A tyrosine on one helix of BolA, a cell division protein from Alteromonadaceae, sits in the middle of the site explored here, with the edge of a β-strand running alongside. The binder was a 126-residue nanobody, numbered sequentially rather than by an antibody scheme. Every structure and every gain or loss in binding was computed, not measured.

Target: MNLDEIKSLLAEAIEHEELTVEHEDNYYLAITIVSPLFEGLRSVKRQQMVYQPLNAMIADGTIHAVKIKAFTAEEWRMHKKLNF

Starting nanobody: QVQLVESGGGLVQAGGSLRLSCAASGNIASIRTMGWYRQTPGSQRELVATIIDIRGGGAGNTNYVDSVKGRFTISGDNAKNTVYLQMSSLKPEDTAVYYCNLANMPPGTGDAYFYWGQGTQVTVSS

Predicted complex (target, then binder):
């Protein structure tokens, strides 16, 4: 699994102010993304928007599961205050 | 573990119709996304249509690839964990193996776990 390739796919597909891609565990990809495109969207819709650019890697078994934290800029600012 | 079983594929004349079904079983979260993808030999699996299934059977949001808009309709039965693809005005270009996909999305976690069916062949003759 190439994190730089994944980050590039996401960056190309989704307008963002912040983007972080990490391994959470051996089987999970952790994505944190801040985007104005999430304004007014429910969590499940945001998650769908984030993993869809990775469809080819999901289909071939490279990515088994993801954890997605998808924020607007306002939500991100509040999140950072609570987590130091 | 989630298992997906597709059915309804086959051979049909151009201009005809088919209805695909995909039944999901196993440990399915109350929130999940289901959809249909298709693949021809030598190509990557491409999105055809998705539907967001929400506990309680509410109307989900649907998305379609442009090439099937107006011809294909995705629908679901949340109580049966089943998604359907009604394909109308079929063209030879629609010939492919159609795969059901499920993203299991336990509420409050941010997690999505991906599952695929074995695929069902759709062949559209001219």
């Amino acid at each position: 699994m190439n994190l730089d390739e994944i980050k590039s796919l996401l960056a190309e597909a989704i307008e963002h102010e912040e983007l972080t891609v990490e391994h959470e565990d051996n089987y999970y990809l952790a994505i944190t993304i801040v985007s104005p495109l999430f304004e007014g969207l429910r969590s499940v819709k945001r998650q769908q928007m984030v993993y869809q650019p990775l469809n080819a890697m999901i289909a071939d078994g490279t990515i088994h599961a993801v954890k997605i934290k998808a924020f607007t800029a306002e939500e991100w600012r509040m999140h950072k205050k609570l987590n130091f | 573990q989630v298992q997906l079983v597709e059915s309804g594929g086959g051979l049909v004349q151009a201009g005809g119709s088919l209805r695909l079904s995909c039944a999901a079983s196993g440990n399915i979260a109350s929130i999940r996304t289901m959809g249909w993808y298709r693949q021809t030999p030598g190509s990557q699996r491409e999105l055809v249509a998705t539907i967001i299934d929400i506990r309680g059977g509410g109307a989900g949001n649907t998305n379609y690839v442009d090439s099937v808009k107006g011809r294909f309709t995705i629908s679901g039965d949340n109580a049966k964990n089943t998604v359907y693809l009604q394909m109308s005005s079929l063209k030879p270009e629609d010939t492919a193996v159609y795969y059901c996909n499920l993203a299991n999305m336990p509420p409050g976690t941010g997690d999505a776990y991906f599952y695929w069916g074995q695929g069902t062949q759709v062949t559209v003759s001219s």

In the starting model, the binder's CDR3 loop paired with the target strand from His64 to Ile68 and surrounded that tyrosine, Tyr51. CDR1, CDR2 and the framework met the helical surface from Val44 to Ala59. This design was the first parent sequence.

## Mutant 1: positions 108 and 112

With arginine in place of Gly108 and isoleucine in place of Ala112, the binder was predicted to match the parent sequence. Neither residue at 108 held the target steadily. Ile112 kept alanine's backbone hydrogen bond to target Val66 and spread from Tyr51 onto Gln47, Val66 and Ile68. The extra contact brought no evident benefit, and the parent stayed.

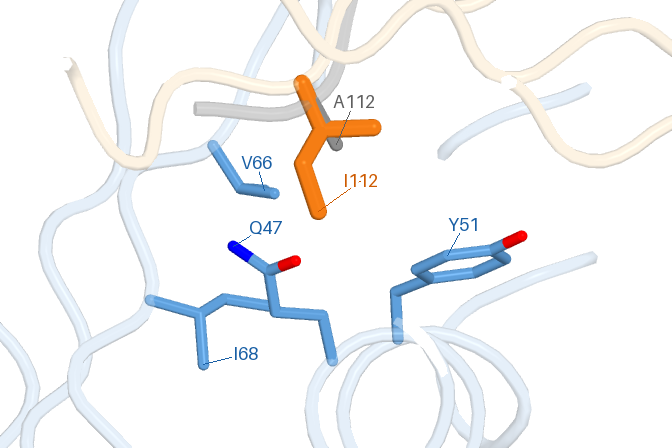
Isoleucine in place of Ala112 near target Gln47, Tyr51, Val66 and Ile68, with the old side chain gray, the new one orange and the target blue. Here and below, any dashes link polar atoms that lie close in one sampled model; some don't hold up in repeat predictions, and the text doesn't count them.

## Mutant 2: positions 113 and 114

Histidine in place of Tyr113 and leucine in place of Phe114 greatly weakened the predicted interaction, leaving no reliable pose. Tyr113 had rested on target Ala65, while Phe114 had nestled among Tyr51, Ile58, Ala65 and Val66. Leucine may have underfilled that hydrophobic pocket, though histidine could share the blame.

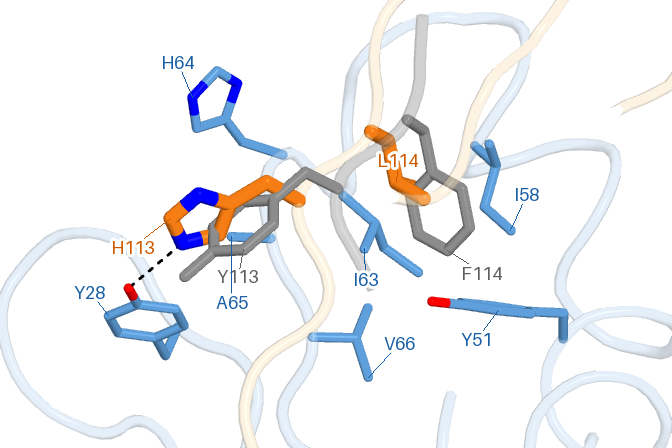
Histidine in place of Tyr113 and leucine in place of Phe114, near target Tyr51, Ile58 and Ala65.

## Mutant 3: position 111

Predicted binding with isoleucine in place of Asp111 was stronger. Aspartate had formed a salt bridge with target Lys67, whereas isoleucine lay against that lysine and Tyr28. An aromatic ring and a lysine's hydrocarbon stem plausibly suit a nonpolar neighbour. Binder Thr109 lost its hydrogen bond to Lys67, and Trp116 gained one to the backbone of target Ile58. This became the parent sequence.

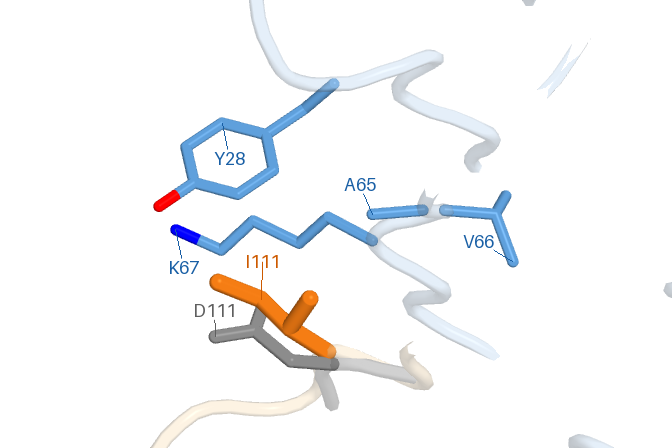
Isoleucine in place of Asp111, beside target Tyr28 and Lys67.

## Mutant 4: positions 31 and 113

Given threonine in place of Ile31 and leucine in place of Tyr113, the binder was expected to grip more tightly than its parent. In CDR1, Thr31 gave up steady contact with target Val44. Leu113 kept target Ala65 but let go of Tyr28. These losses do not explain the gain, and neither mutation can be credited alone. Both were carried forward.

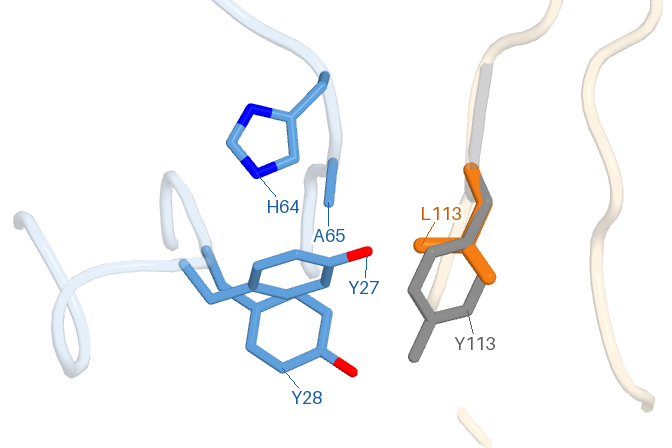
Leucine in place of Tyr113, near target Tyr28 and Ala65.

## Mutant 5: positions 105 and 113

With leucine in place of Met105 and proline in place of Leu113, the modelled binder fell far short of its parent. Leu105 added target Tyr51 to methionine's Val44 and Gln47 contacts, but Pro113 only grazed His64 and Ala65. The backbone bond from binder Gly110 to target Ile68 vanished, suggesting that rigid proline distorted the strand pairing.

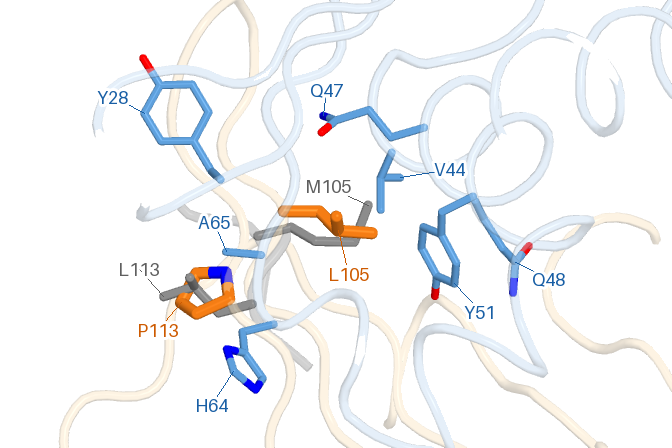
Leucine in place of Met105 and proline in place of Leu113, near target Val44, Tyr51 and Ala65.

## Mutant 6: position 58

Asparagine in place of the binder's Gly58 left the predicted interaction about the same. Neither residue engaged the target steadily from this CDR2 position, although binder Thr31 now touched Val44. The parent was kept.

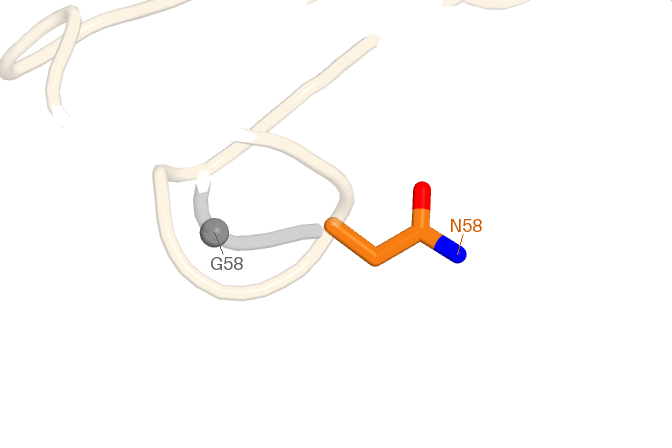
Asparagine in place of Gly58, with the old binder laid onto the new pose and no target residue close enough to draw.

## Mutant 7: positions 52 and 112

Computed binding was far weaker with glutamine in place of Ile52 and tyrosine in place of Ala112. In CDR2, isoleucine had covered target Val44, Lys45 and Gln48, but glutamine reached only Val44. Tyr112 hydrogen-bonded to target Gln47 and left Tyr51, while binder Met105 lost Val44. The new polar bond apparently could not offset the lost packing.

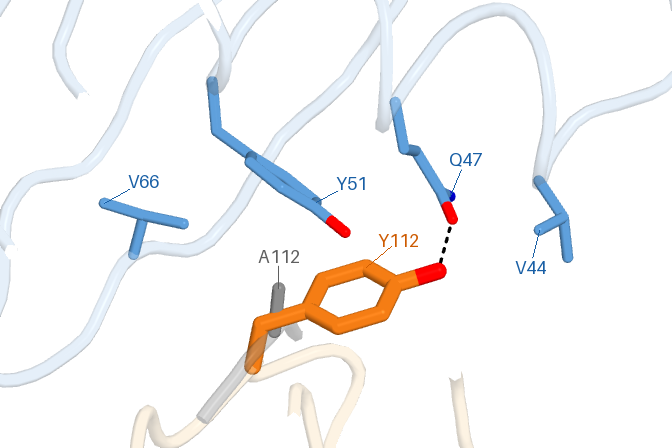
Tyrosine in place of Ala112, near target Gln47, Tyr51 and Val66.

## Mutant 8: positions 111 and 114

With glutamate in place of Ile111 and tyrosine in place of Phe114, the predicted grip was far looser, and no trustworthy pose emerged. Glutamate returned a charge to the spot beside target Tyr28 and Lys67, and tyrosine added a hydroxyl to the ring that had occupied the hydrophobic pocket. Either could have been costly.

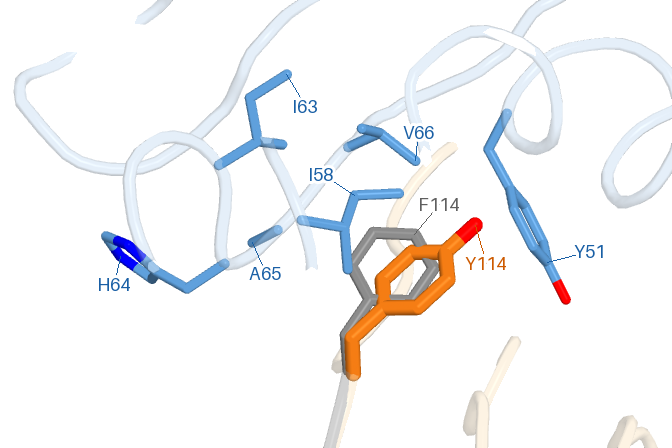
Tyrosine in place of Phe114, laid onto the earlier pose near target Tyr51, Ile58 and Val66.

## Mutant 9: positions 111 and 114

Carrying phenylalanine in place of Ile111 and leucine in place of Phe114, the binder was predicted to underperform its parent badly. Phe111 traded target Tyr28 for Ala65. Leu114 kept Tyr51 and Ile58 but lost Ala65 and Val66 on the strand side of the pocket. The whole pose shifted, breaking the hydrogen bond from binder Thr50 to target Gln48.

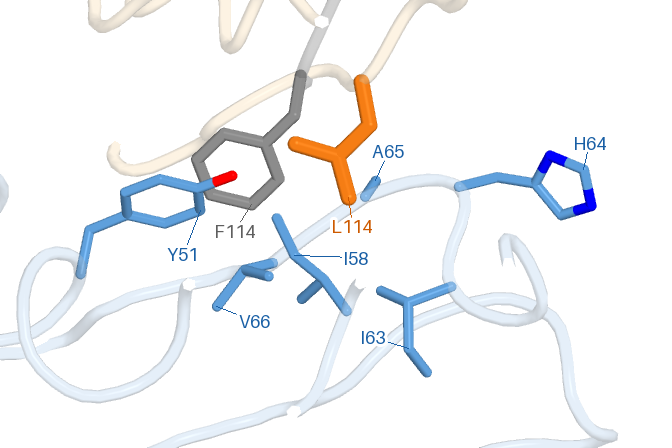
Leucine in place of Phe114, near target Tyr51, Ile58, Ile63 and His64.

## Mutant 10: position 103

Leucine in place of Ala103 sharply weakened the computed interaction, and the binder could not be placed with confidence. Alanine's methyl group had sat directly against target Tyr51, so there was probably no room for anything much larger.

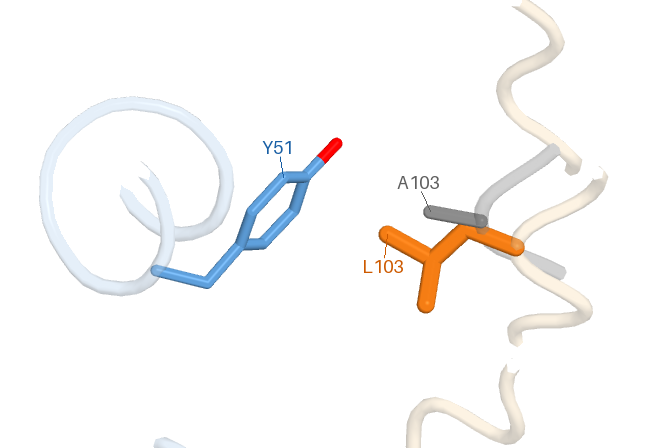
Leucine in place of Ala103, beside target Tyr51.

## Mutant 11: positions 33 and 58

Binding was predicted to be stronger with valine in place of Thr33 and asparagine in place of Gly58. Valine, similar in shape to threonine but nonpolar, exchanged a hydrogen bond to target Tyr51 for packing against Gln48. Asn58 again made no lasting contact and had been neutral alone, so valine was the likely source of the gain. This mutant became the parent sequence.

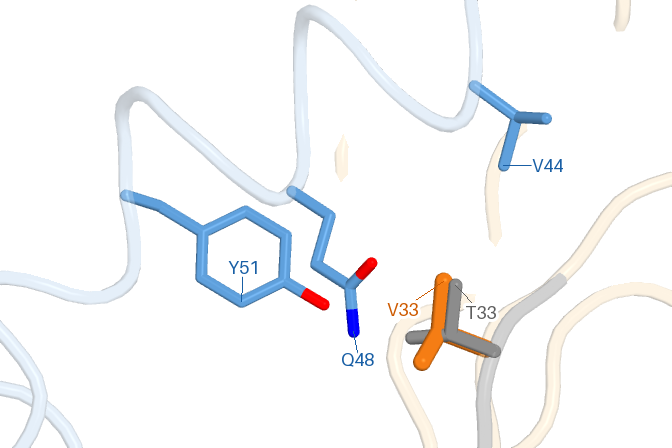
Valine in place of Thr33, near target Gln48 and Tyr51.

## Mutant 12: positions 52 and 109

Once it had phenylalanine in place of Ile52 and valine in place of Thr109, the binder was expected to hold on far more loosely. Phe52 kept target Val44 but lost Lys45 and Gln48, hinting that shape mattered here as well as hydrophobicity. Val109 gave up only a glancing touch on target Lys67.

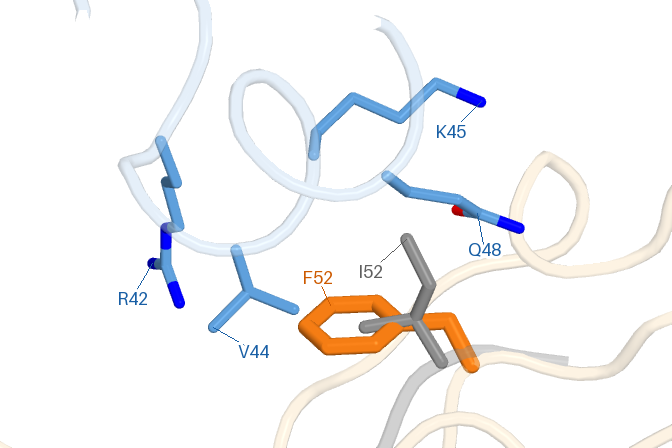
Phenylalanine in place of Ile52, near target Val44, Lys45 and Gln48.

## Mutant 13: position 111

With proline in place of Ile111, the modelled binder underperformed its parent. Proline still touched target Tyr28 and also met Lys67, but the backbone bonds from binder Gly110 to target Ile68 and from Phe114 to His64 disappeared. Its ring probably bent the loop out of the shape needed for pairing.

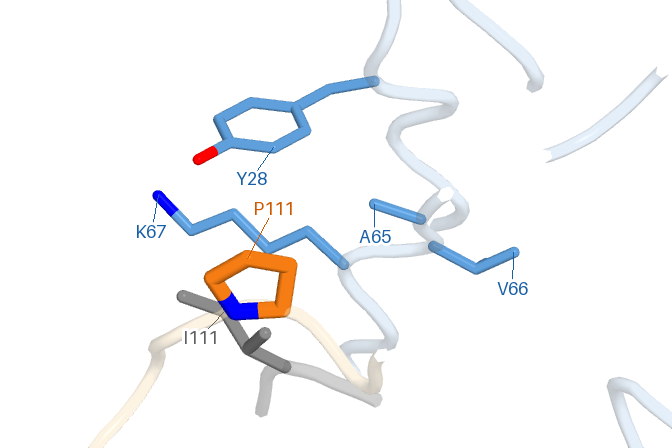
Proline in place of Ile111, beside target Tyr28 and Lys67.

## Mutant 14: positions 110 and 114

Leucine in place of Gly110 and arginine in place of Phe114 severely weakened the predicted interaction and gave no dependable pose. Leucine added bulk where glycine had bonded to the backbone of target Ile68, and arginine brought a charge to the pocket position. Both were plausible liabilities.

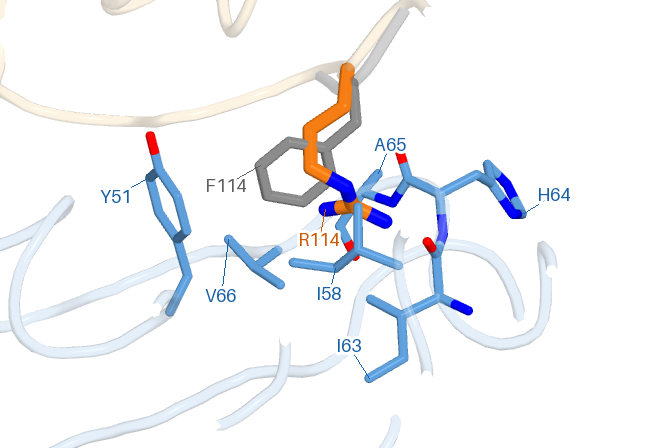
Arginine in place of Phe114, laid onto the earlier pose near target Tyr51, Ile58 and Val66.

## Mutant 15: positions 111 and 114

Computed binding was far weaker with proline in place of Ile111 and methionine in place of Phe114, and the pose was uncertain. Proline alone had done less harm, suggesting that flexible methionine was a poor substitute for the flat ring beside target Tyr51.

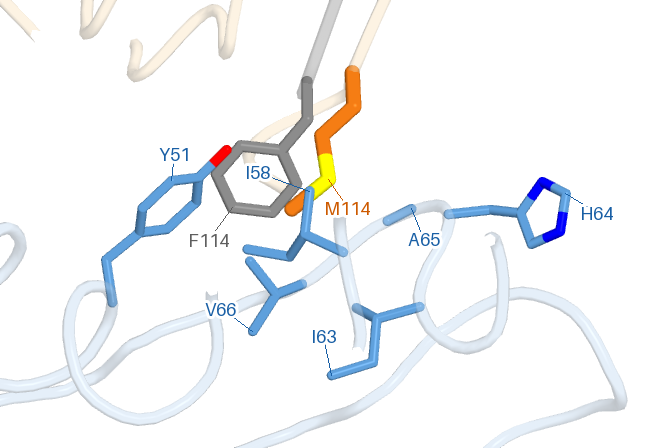
Methionine in place of Phe114, near target Tyr51, Ile58 and Val66.

## Mutant 16: positions 103 and 109

With proline in place of Ala103 and lysine in place of Thr109, the expected grip was much looser. Pro103 still met target Tyr51, while Lys109 found no steady partner. Binder Val33 and Thr50 lost target Gln48, and Ile52 lost Val44, so the disturbance apparently spread beyond CDR3.

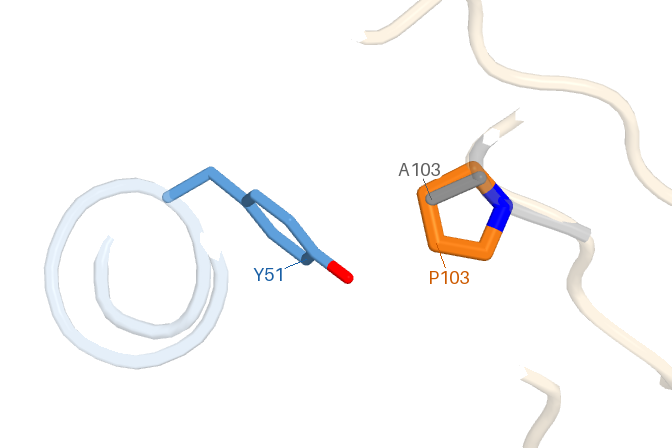
Proline in place of Ala103, beside target Tyr51.

## Mutant 17: positions 105 and 112

With serine in place of Met105 and phenylalanine in place of Ala112, the binder was predicted to trail its parent. Short, polar serine abandoned target Val44 and Tyr51. Phe112 reached both, along with Gln47, but covering that patch from another position did not seem to compensate.

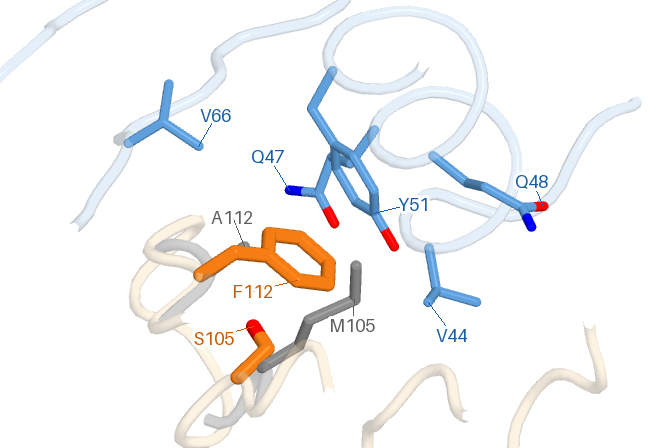
Serine in place of Met105 and phenylalanine in place of Ala112, near target Val44, Gln47 and Tyr51.

## Mutant 18: positions 103 and 110

Serine in place of Ala103 and threonine in place of Gly110 weakened the modelled interaction greatly. Yet Ser103 added a hydrogen bond to target Tyr51, and Thr110 kept the backbone bond to Ile68. The contacts do not explain the drop, though a buried hydroxyl or lost glycine flexibility might.

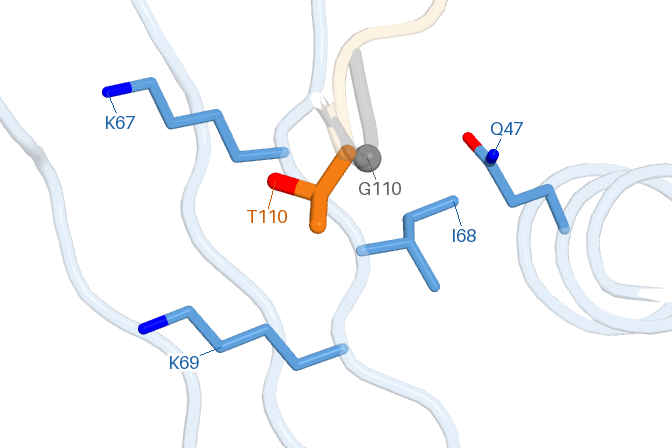
Threonine in place of Gly110, near target Gln47, Lys67 and Ile68.

## Mutant 19: positions 52 and 105

Predicted binding was weaker with serine in place of Ile52 and leucine in place of Met105. Ser52 lost target Lys45 and Gln48 and merely brushed Val44, while Leu105 kept Val44 but lost Tyr51. Thinner nonpolar coverage of the helix was the likely cost, and the parent stayed.

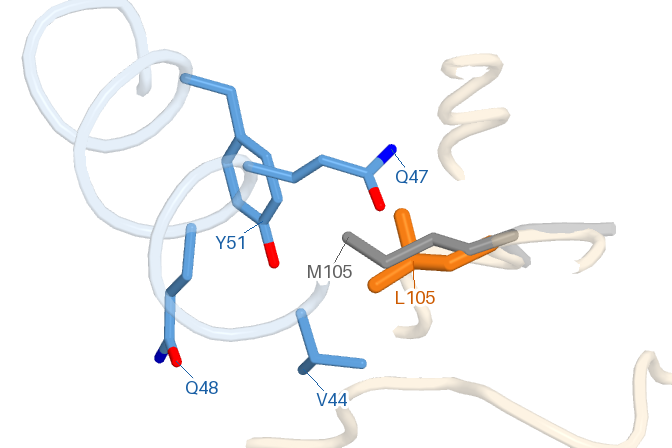
Leucine in place of Met105, near target Val44 and Tyr51.

## What the target wants

The best design was mutant 11, carrying Thr31, Val33, Asn58, Ile111 and Leu113. It had a confidently modelled interface and was predicted to bind far better than the starting nanobody.

Final nanobody: QVQLVESGGGLVQAGGSLRLSCAASGNIASTRVMGWYRQTPGSQRELVATIIDIRGGNAGNTNYVDSVKGRFTISGDNAKNTVYLQMSSLKPEDTAVYYCNLANMPPGTGIALFYWGQGTQVTVSS

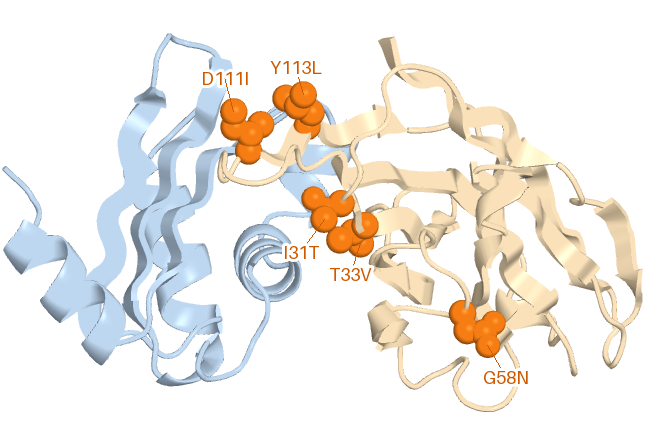
The final complex, with the target pale blue, the binder pale orange and side chains that differ from the start as orange spheres.

The predictions favor a CDR3 whose backbone pairs with the target strand, joining binder Gly110, Ala112 and Phe114 to Ile68, Val66 and His64. Along it, they favor isoleucine at 111 against target Tyr28, leucine at 113 over Ala65, and phenylalanine at 114 in the pocket between Tyr51, Ile58 and Val66. Every mutant lacking that phenylalanine fared far worse, though each carried a second mutation.

On the helical side, they favor a small alanine at 103 against target Tyr51, with nonpolar Val33, Ile52 and Met105 covering the surface around Val44 and Gln48. Polar contacts complete the modelled site: binder Tyr37 with target Asn55, Thr50 with Gln48, Asp53 with Arg42, and Trp116 with the backbone of Ile58.

The predictions argue against proline in the paired stretch, bulk at 103, and replacing Gly110, Ile52 or Phe114. Larger residues at 112 showed no benefit, and an extra hydrogen bond or salt bridge was no guarantee of a better design.